# Fitting a minibinder to pyridoxamine 5'-phosphate oxidase

This site on pyridoxamine 5'-phosphate oxidase from Actinomycetota mixes charged side chains with exposed aromatic and aliphatic ones. A binder must cover the nonpolar surface without stranding charges away from water or a partner.

Target sequence: MNAMRAPEAMTVLDRPVQHTDFSALAGHVHVLLVTYKRDGTPIPSPVWFARDGETLYVWTEINAFKAKRIRNDPRALLAPCDARGVPEGDPIAARGRVLTDEGDRQRAARVIRSQWGLGRRIFELVSRPLTDVHYLAFEPALAA

Starting binder, 63 residues: NEEDDEEARRMKSYLKILDLAEEYFPGKSQDQLGQAAMVAEFINHKFGLTKEQIIELLDKLLN

Here is the predicted structure of the unmutated complex.
């Protein structure tokens, strides 16, 4: 099963984990998001993101398992990557949450749309599905 | 297991669409191609598109 994921993305797990802010993600369109299954299995995937200060927002479909994994285990890694998920830097430790407040969800959607050249077209093509998506927010998991 | 299989199928579909985007729109950057491929994969997943429809959608997204 793991052989059907982006194999180059898995190499992120061999890199040293950083406990910094998200400044290393500046200038990237994709981020490699690592979330964890209940059994501890790391699942890397390239995703879009948008930043608002120290908060990083990710959009995912309602039936996408990233939101389920974050609800169960809020730990995450975020690394710069290309469109294929090939890592372009070291992973940064983060904590995630699924946004449930409608105001928070609308803020995330506005931040995402404002930073993406395709955001308006995405919204028009899937505009009914604001209720069909999960918005995830991540903050740096600075050393405790 | 079912979660792993579905997520893996979606990633494989995205990578195939990205291959098409690179083939048909070689003057675009990796960032542009990746963005278009993610949108096209999402639409293909919801509605089921032919290869020709995917290429046409990529053209509208990239141009």
């Amino acid at each position: 099963m793991n052989a059907m994921r982006a194999p180059e993305a898995m190499t992120v797990l061999d890199r040293p984990v950083q406990h910094t802010d998200f400044s290393a993600l500046a200038g990237h369109v994709h981020v490699l998001l690592v979330t964890y299954k209940r059994d501890g299995t790391p699942i890397p995937s390239p995703v879009w993101f948008a930043r608002d200060g120290e908060t990083l927002y990710v959009w995912t479909e309602i039936n996408a398992f990233k939101a389920k994994r974050i609800r169960n285990d809020p730990r995450a890694l975020l690394a710069p990557c290309d469109a294929r998920g090939v890592p372009e830097g070291d992973p940064i430790a983060a904590r995630g949450r699924v946004l449930t407040d409608e105001g928070d969800r609308q803020r995330a959607a506005r931040v995402i749309r404002s930073q993406w050249g395709l955001g308006r077209r995405i919204f028009e093509l899937v505009s009914r599905p604001l209720t069909d998506v999960h918005y995830l927010a991540f903050e740096p998991a600075l050393a405790a | 297991n079912e979660e792993d299989d579905e997520e893996a199928r979606r990633m494989k579909s995205y990578l195939k669409i990205l291959d098409l985007a690179e083939e048909y729109f070689p003057g675009k950057s990796q960032d542009q191609l990746g963005q278009a491929a993610m949108v096209a994969e999402f639409i293909n997943h919801k509605f089921g598109l032919t290869k020709e429809q995917i290429i046409e959608l990529l053209d509208k997204l990239l141009n």

All structures and binding outcomes here are computer predictions, with nothing measured. Each variant is built on the current lead and compared with it.

## Variant 1: aspartate 31 to methionine, histidine 45 to tyrosine

Q: What do two less polar residues do on helix 2?

A: Predicted affinity is lower. Met31 touches target Val29 as aspartate did, while Tyr45 loses a faint contact with target Glu61. The added nonpolar surface finds no new partner.

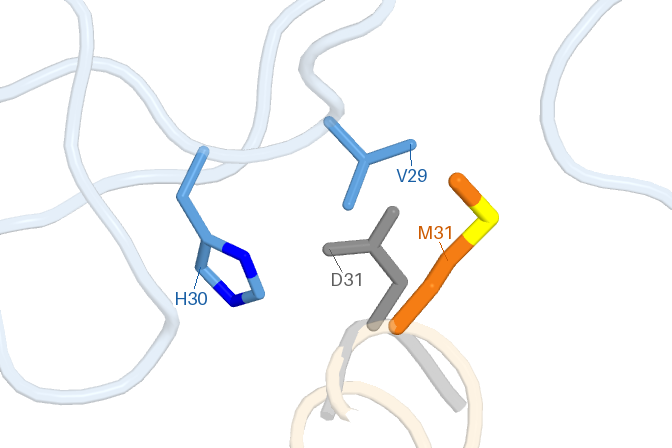
Aspartate 31 (gray) to methionine (orange), with target Val29 and His30 (blue). Dashes in these pictures mark polar contacts in a single prediction; the discussion ignores those that don't recur across predictions.

## Variant 2: leucine 18 to alanine, valine 39 to tyrosine, lysine 60 to arginine

Q: What follows from changing all three helices?

A: A large predicted loss, with no reliable placement of the binder. Leu18 had rested against target Ala83 and Arg84, and Val39 had grazed target Trp48. Lost packing and crowding may both contribute.

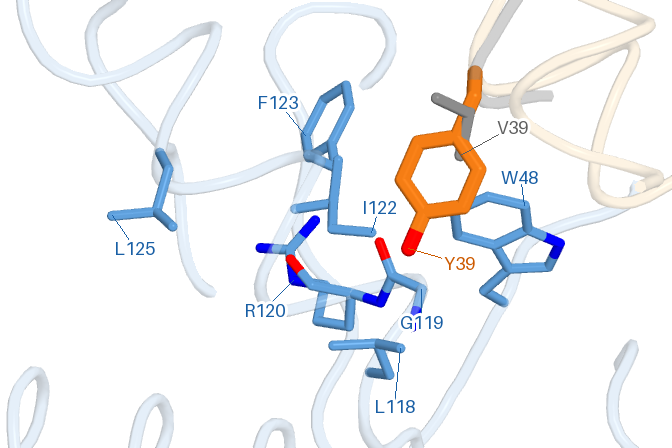
Valine 39 to tyrosine, with target Trp48, Leu118 and Ile122.

## Variant 3: glutamate 7 to tyrosine, leucine 18 to glycine, alanine 36 to glycine, lysine 60 to arginine

Q: How does a set with two helical glycines fare?

A: It is a far poorer predicted binder, and its pose is uncertain. Tyrosine cannot replace Glu7's salt bridges to target Lys66 and Arg69, and the glycines may loosen their helices.

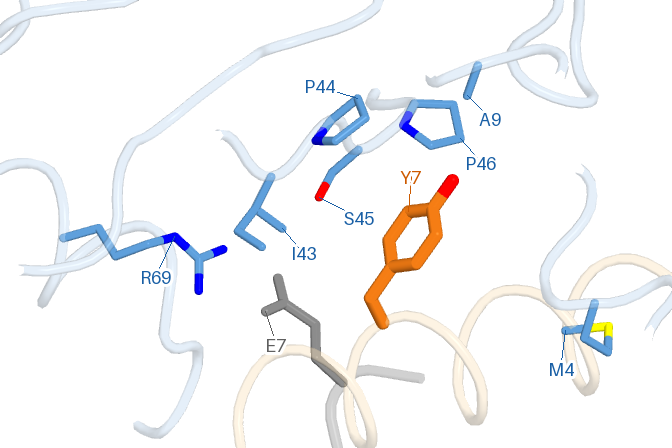
Glutamate 7 to tyrosine, with target Ile43, Pro46 and Arg69.

## Variant 4: aspartate 4 to glutamine, tyrosine 14 to valine, lysine 60 to aspartate

Q: What happens when polar residues on helices 1 and 3 change?

A: The mutations are expected to reduce affinity. Gln4 trades salt bridges with target Arg5 and Lys37 for contact with target Ile43. Hydrogen bonds from positions 14 and 60 to target Ala83 and Arg121 also vanish.

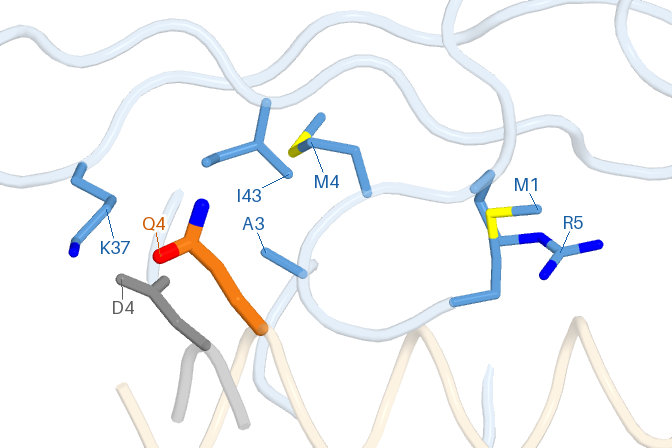
Aspartate 4 to glutamine, with target Arg5, Lys37 and Ile43.

## Variant 5: aspartate 4 to glutamine, methionine 11 to leucine, glutamate 22 to tyrosine, methionine 38 to glutamate

Q: What if negative charge moves from helix 1 to helix 2?

A: Predicted affinity is much lower, and no dependable pose emerges. Asp4 and Glu22 had both formed salt bridges. Glu38 puts a charge where methionine met target Val47 and Trp48, probably a costly place to shed water.

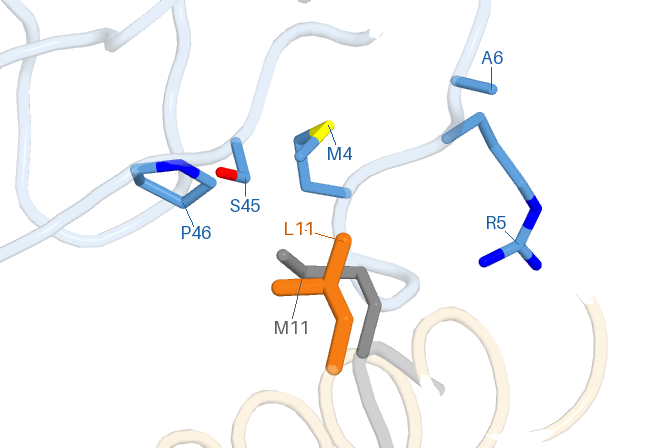
Methionine 11 to leucine, with target Ser45 and Pro46.

## Variant 6: glutamine 35 to methionine, valine 39 to glycine

Q: What comes of changing neighboring turns of helix 2?

A: A predicted gain, making this the current lead. Gln35 touched target Val29 and Trp116; Met35 lies against target Val29, Trp48 and Leu118, a plausible match for its flexible nonpolar chain. Gly39 makes only glancing contacts, and its contribution is not isolated.

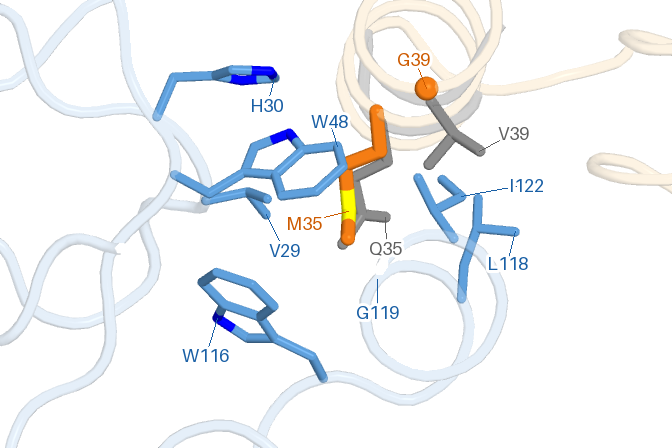
Glutamine 35 to methionine and valine 39 to glycine, with target Val29, Trp48 and Leu118.

## Variant 7: methionine 11 to isoleucine, aspartate 19 to glutamate

Q: How do conservative swaps on helix 1 fare?

A: Predicted affinity is lower. Ile11 loses methionine's contacts with target Arg5, Ala6 and Pro46, and Glu19 drops the salt bridge to target Arg84. Shape and reach seem to matter even when chemistry is preserved.

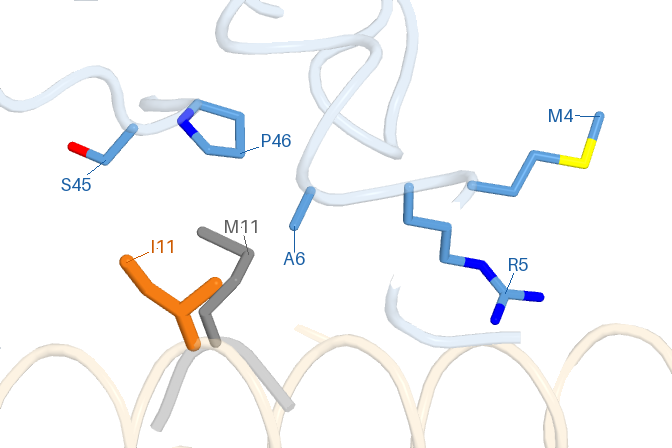
Methionine 11 to isoleucine, with target Arg5, Ser45 and Pro46.

## Variant 8: aspartate 5 to threonine, glutamine 32 to valine, glycine 34 to glutamine, lysine 46 to leucine

Q: What happens when mostly lightly engaged positions change?

A: The predicted loss is large, leaving the binding mode unclear. Gly34 sat close to target His30, Trp48 and Ala83, where glutamine may not fit. Lys46 had leaned on target Pro129 and Leu130.

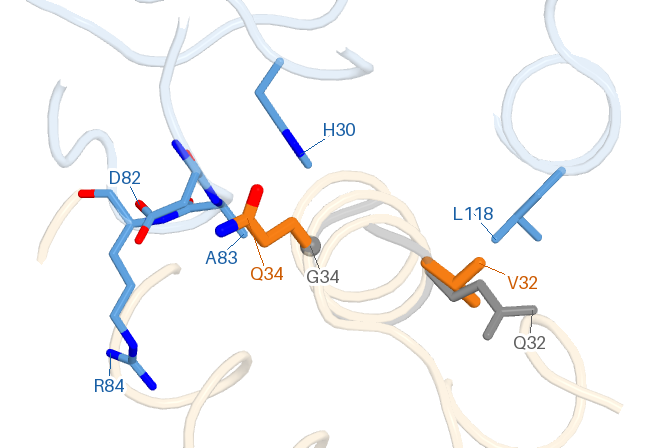
Glycine 34 to glutamine and glutamine 32 to valine, overlaid on the earlier pose, with target His30, Ala83 and Leu118.

## Variant 9: aspartate 4 to asparagine, aspartate 19 to proline, methionine 38 to leucine

Q: What does replacing two acids and a methionine do?

A: It gives a much poorer predicted binder that cannot be placed reliably. The acids had paired with target Arg5, Lys37 and Arg84, and proline may distort helix 1. Leucine's own effect beside target Trp48 is unknown.

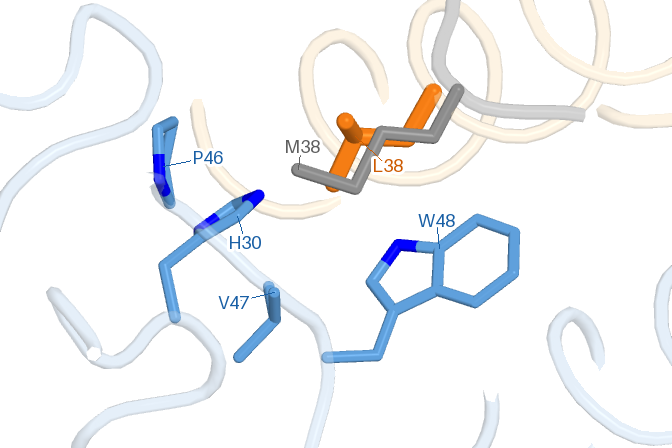
Methionine 38 to leucine, with target His30, Pro46 and Trp48.

## Variant 10: aspartate 4 to tyrosine, leucine 18 to tyrosine, lysine 46 to leucine

Q: How do two added rings and fewer charges fare?

A: Predicted affinity is far lower. Tyr4 touches target Ile43 in place of aspartate's salt bridges, and Leu46 leaves target Pro129 and Leu130. Tyr18 keeps leucine's partners. New packing elsewhere apparently fails to compensate.

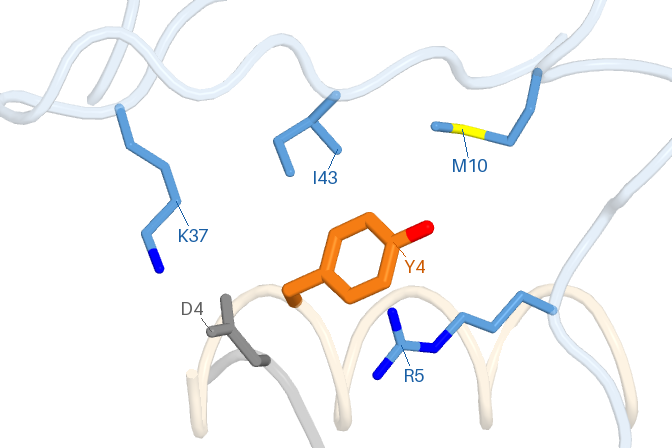
Aspartate 4 to tyrosine, with target Arg5, Lys37 and Ile43.

## Variant 11: methionine 11 to glutamine, leucine 61 to proline

Q: What do an amide in helix 1 and a proline in helix 3 bring?

A: A predicted loss. Gln11 keeps contact with target Arg5 but loses target Ala6 and Pro46. Pro61 gives up packing against target Ile122 and a backbone hydrogen bond to target Arg121.

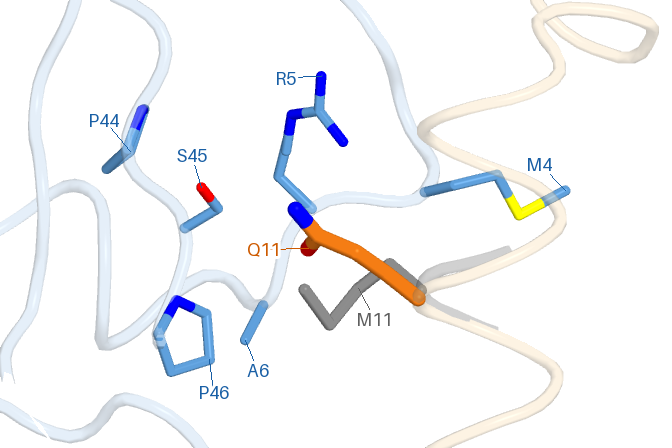
Methionine 11 to glutamine, with target Arg5, Ala6 and Pro46.

## Variant 12: glutamate 7 to methionine, methionine 38 to serine, glycine 39 to tyrosine, phenylalanine 42 to arginine

Q: What if helix 2's middle changes along with a helix 1 acid?

A: This is expected to reduce affinity sharply, and the pose is unresolved. Met38 and Phe42 had covered target Trp48 and Trp59, which serine and arginine probably suit less well. Met7 cannot form glutamate's salt bridges.

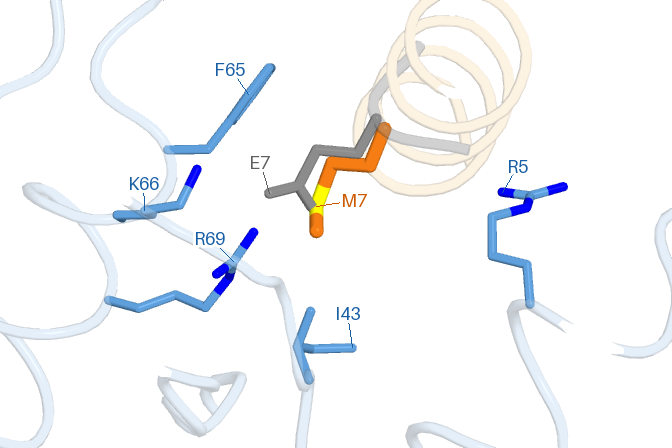
Glutamate 7 to methionine, with target Arg5, Phe65 and Arg69.

## Variant 13: aspartate 4 to glutamate, glutamate 7 to histidine, glycine 34 to threonine

Q: What follows from altering two acids and a glycine?

A: Predicted affinity is much lower, with no trustworthy pose. Histidine is probably a poor substitute for Glu7 beside target Arg5 and Arg69, and threonine, like glutamine earlier, may overfill position 34.

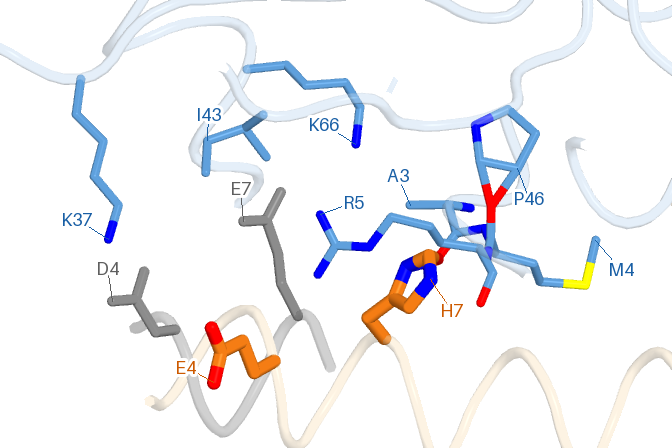
Glutamate 7 to histidine and aspartate 4 to glutamate, with target Arg5, Lys37 and Lys66.

## Variant 14: tyrosine 14 to tryptophan, aspartate 31 to glutamate, methionine 35 to isoleucine, glycine 39 to proline

Q: How do three similar residues and a proline fare?

A: The variant is a poorer predicted binder. Trp14 and Glu31 keep their partners, but Ile35 exchanges target Trp48 and Leu118 for Trp116. Pro39 touches target Trp48 yet may bend helix 2, whose Met38 loses target His30 and Pro46.

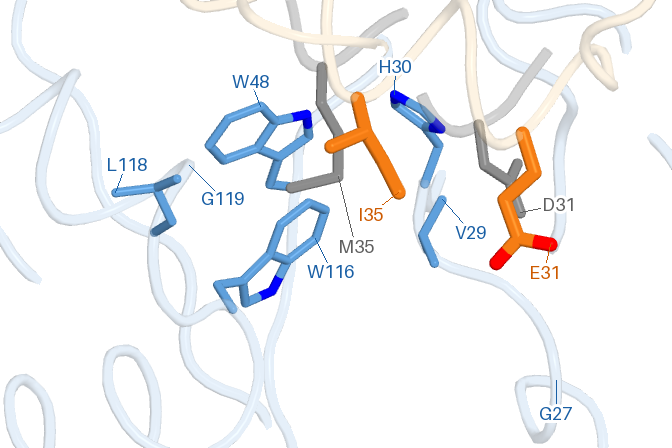
Methionine 35 to isoleucine and aspartate 31 to glutamate, with target Val29, Trp48 and Trp116.

## Variant 15: lysine 12 to glutamate, glutamine 32 to glutamate, glycine 39 to alanine, phenylalanine 42 to methionine

Q: What do added acids and reshaped nonpolar residues do?

A: They are expected to enhance affinity, and all four enter the current lead. Glu32 and Ala39 settle against target Leu118 and Trp48, respectively, while Glu12 only brushes target Arg5. Met42 keeps target Trp59 and trades Val126 for Leu130. Alanine may also steady the helix.

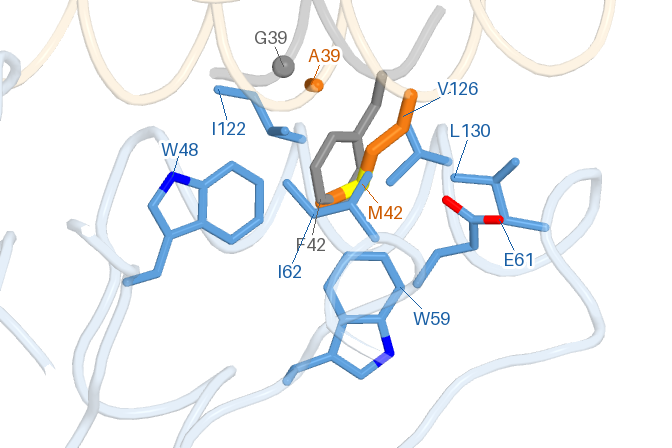
Phenylalanine 42 to methionine and glycine 39 to alanine, with target Trp48, Trp59 and Leu130.

## Variant 16: methionine 38 to glutamine, phenylalanine 47 to tyrosine, leucine 61 to isoleucine

Q: What happens when helix 2 gains neutral polar groups?

A: Predicted affinity is higher, and this becomes the current lead. Gln38 packs less widely than methionine but hydrogen-bonds to target Trp48. Tyr47 keeps phenylalanine's contact with target Pro129 and adds a hydrogen bond to its backbone. Ile61 retains leucine's partners, so the new bonds are a plausible explanation.

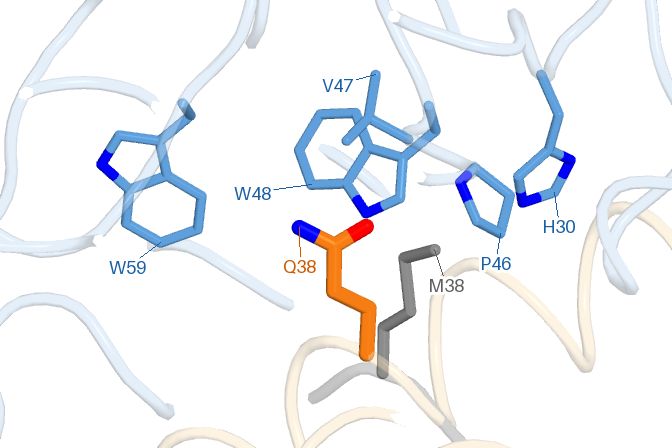
Methionine 38 to glutamine, with target His30, Pro46 and Trp48.

## Variant 17: leucine 15 to tyrosine, glutamine 30 to tyrosine, methionine 35 to isoleucine, isoleucine 43 to tyrosine

Q: How does a tyrosine-rich interface fare?

A: It brings a large predicted loss. The new tyrosines hydrogen-bond to target Arg84 and Leu125, but Ile35 loses target Trp116, Tyr43 loses target Leu130, and Tyr47's hydrogen bond disappears. These contacts hardly explain the size of the drop.

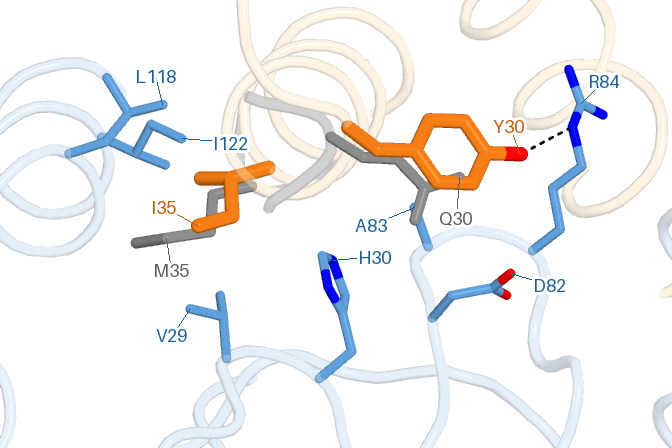
Methionine 35 to isoleucine and glutamine 30 to tyrosine, with target Val29, Arg84 and Leu118.

## Variant 18: lysine 16 to glutamate, glutamine 30 to serine, glutamine 38 to methionine

Q: What if methionine returns to position 38 in new company?

A: Predicted affinity is lower. Met38 regains broad packing but forfeits the hydrogen bond to target Trp48. That supports a role for Gln38 without isolating it, since Ser30 also draws back from target Ala83. Position 16 has no lasting contact either way.

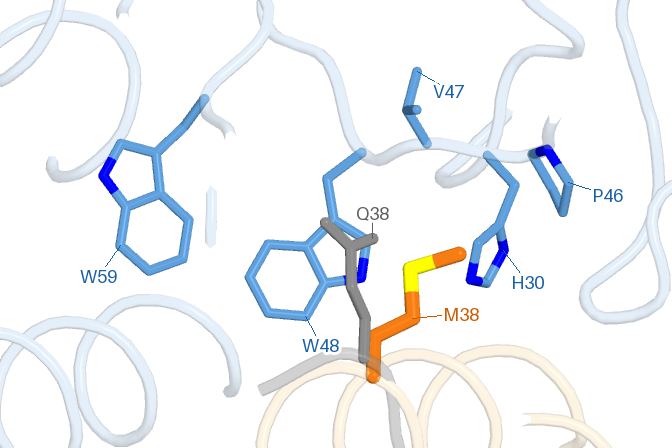
Glutamine 38 to methionine, with target His30, Val47 and Trp48.

## Variant 19: glutamine 30 to glutamate, glutamate 32 to alanine, methionine 42 to tyrosine

Q: What comes of moving a charge and adding a ring on helix 2?

A: The result is a far poorer predicted binder. Glu30 stays on target Ala83 but nears target Asp82, probably causing repulsion. Ala32 loosens contact with target Leu118, and Tyr42 loses target Trp59 and Leu130.

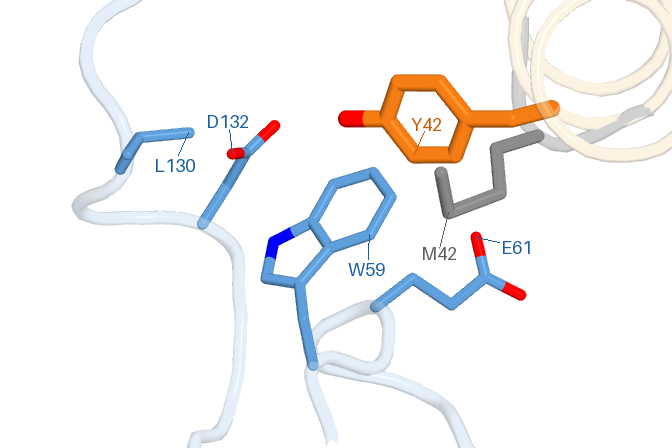
Methionine 42 to tyrosine, with target Trp59, Glu61 and Leu130.

## The final design

Variant 16 is the best overall, a far better predicted binder than the start. It carries Glu12, Glu32, Met35, Gln38, Ala39, Met42, Tyr47 and Ile61, and its interface is modelled with confidence.

Final sequence: NEEDDEEARRMESYLKILDLAEEYFPGKSQDELGMAAQAAEMINHKYGLTKEQIIELLDKILN

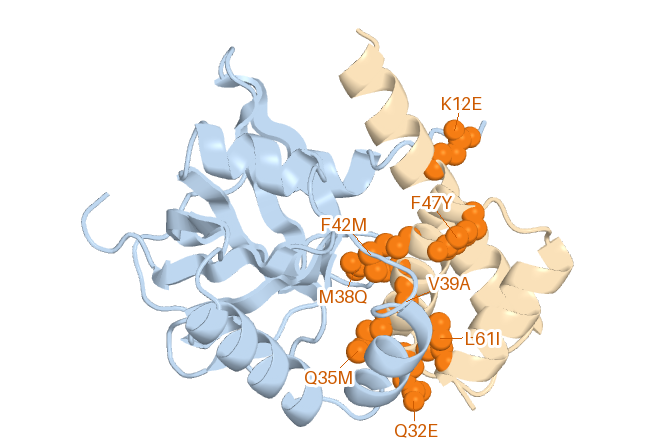
The final complex, with the target pale blue, the binder pale orange and the mutated side chains as orange spheres.

## What this target wants

The predictions favor complementary charges on helix 1: Glu3, Asp4, Glu7 and Arg10 pair with target Lys68, Lys37, Arg69 and Glu61, respectively, while Asp19 and Glu22 share target Arg84. Met11, Leu15 and Leu18 supply packing, and Tyr14 a hydrogen bond.

On helix 2, they favor flexible methionines at 35 and 42 against the target's tryptophans, small residues at 34 and 39, and neutral hydrogen-bonding groups at 38 and 47. Aliphatic Ile43 and Ile61 cover the target's nonpolar stretch from Ile122 to Leu130.

They disfavor removing helix 1's paired acids, helical prolines, bulk at 34 or 39, and an acid beside target Asp82. Because every variant combines mutations, each of these preferences remains an inference.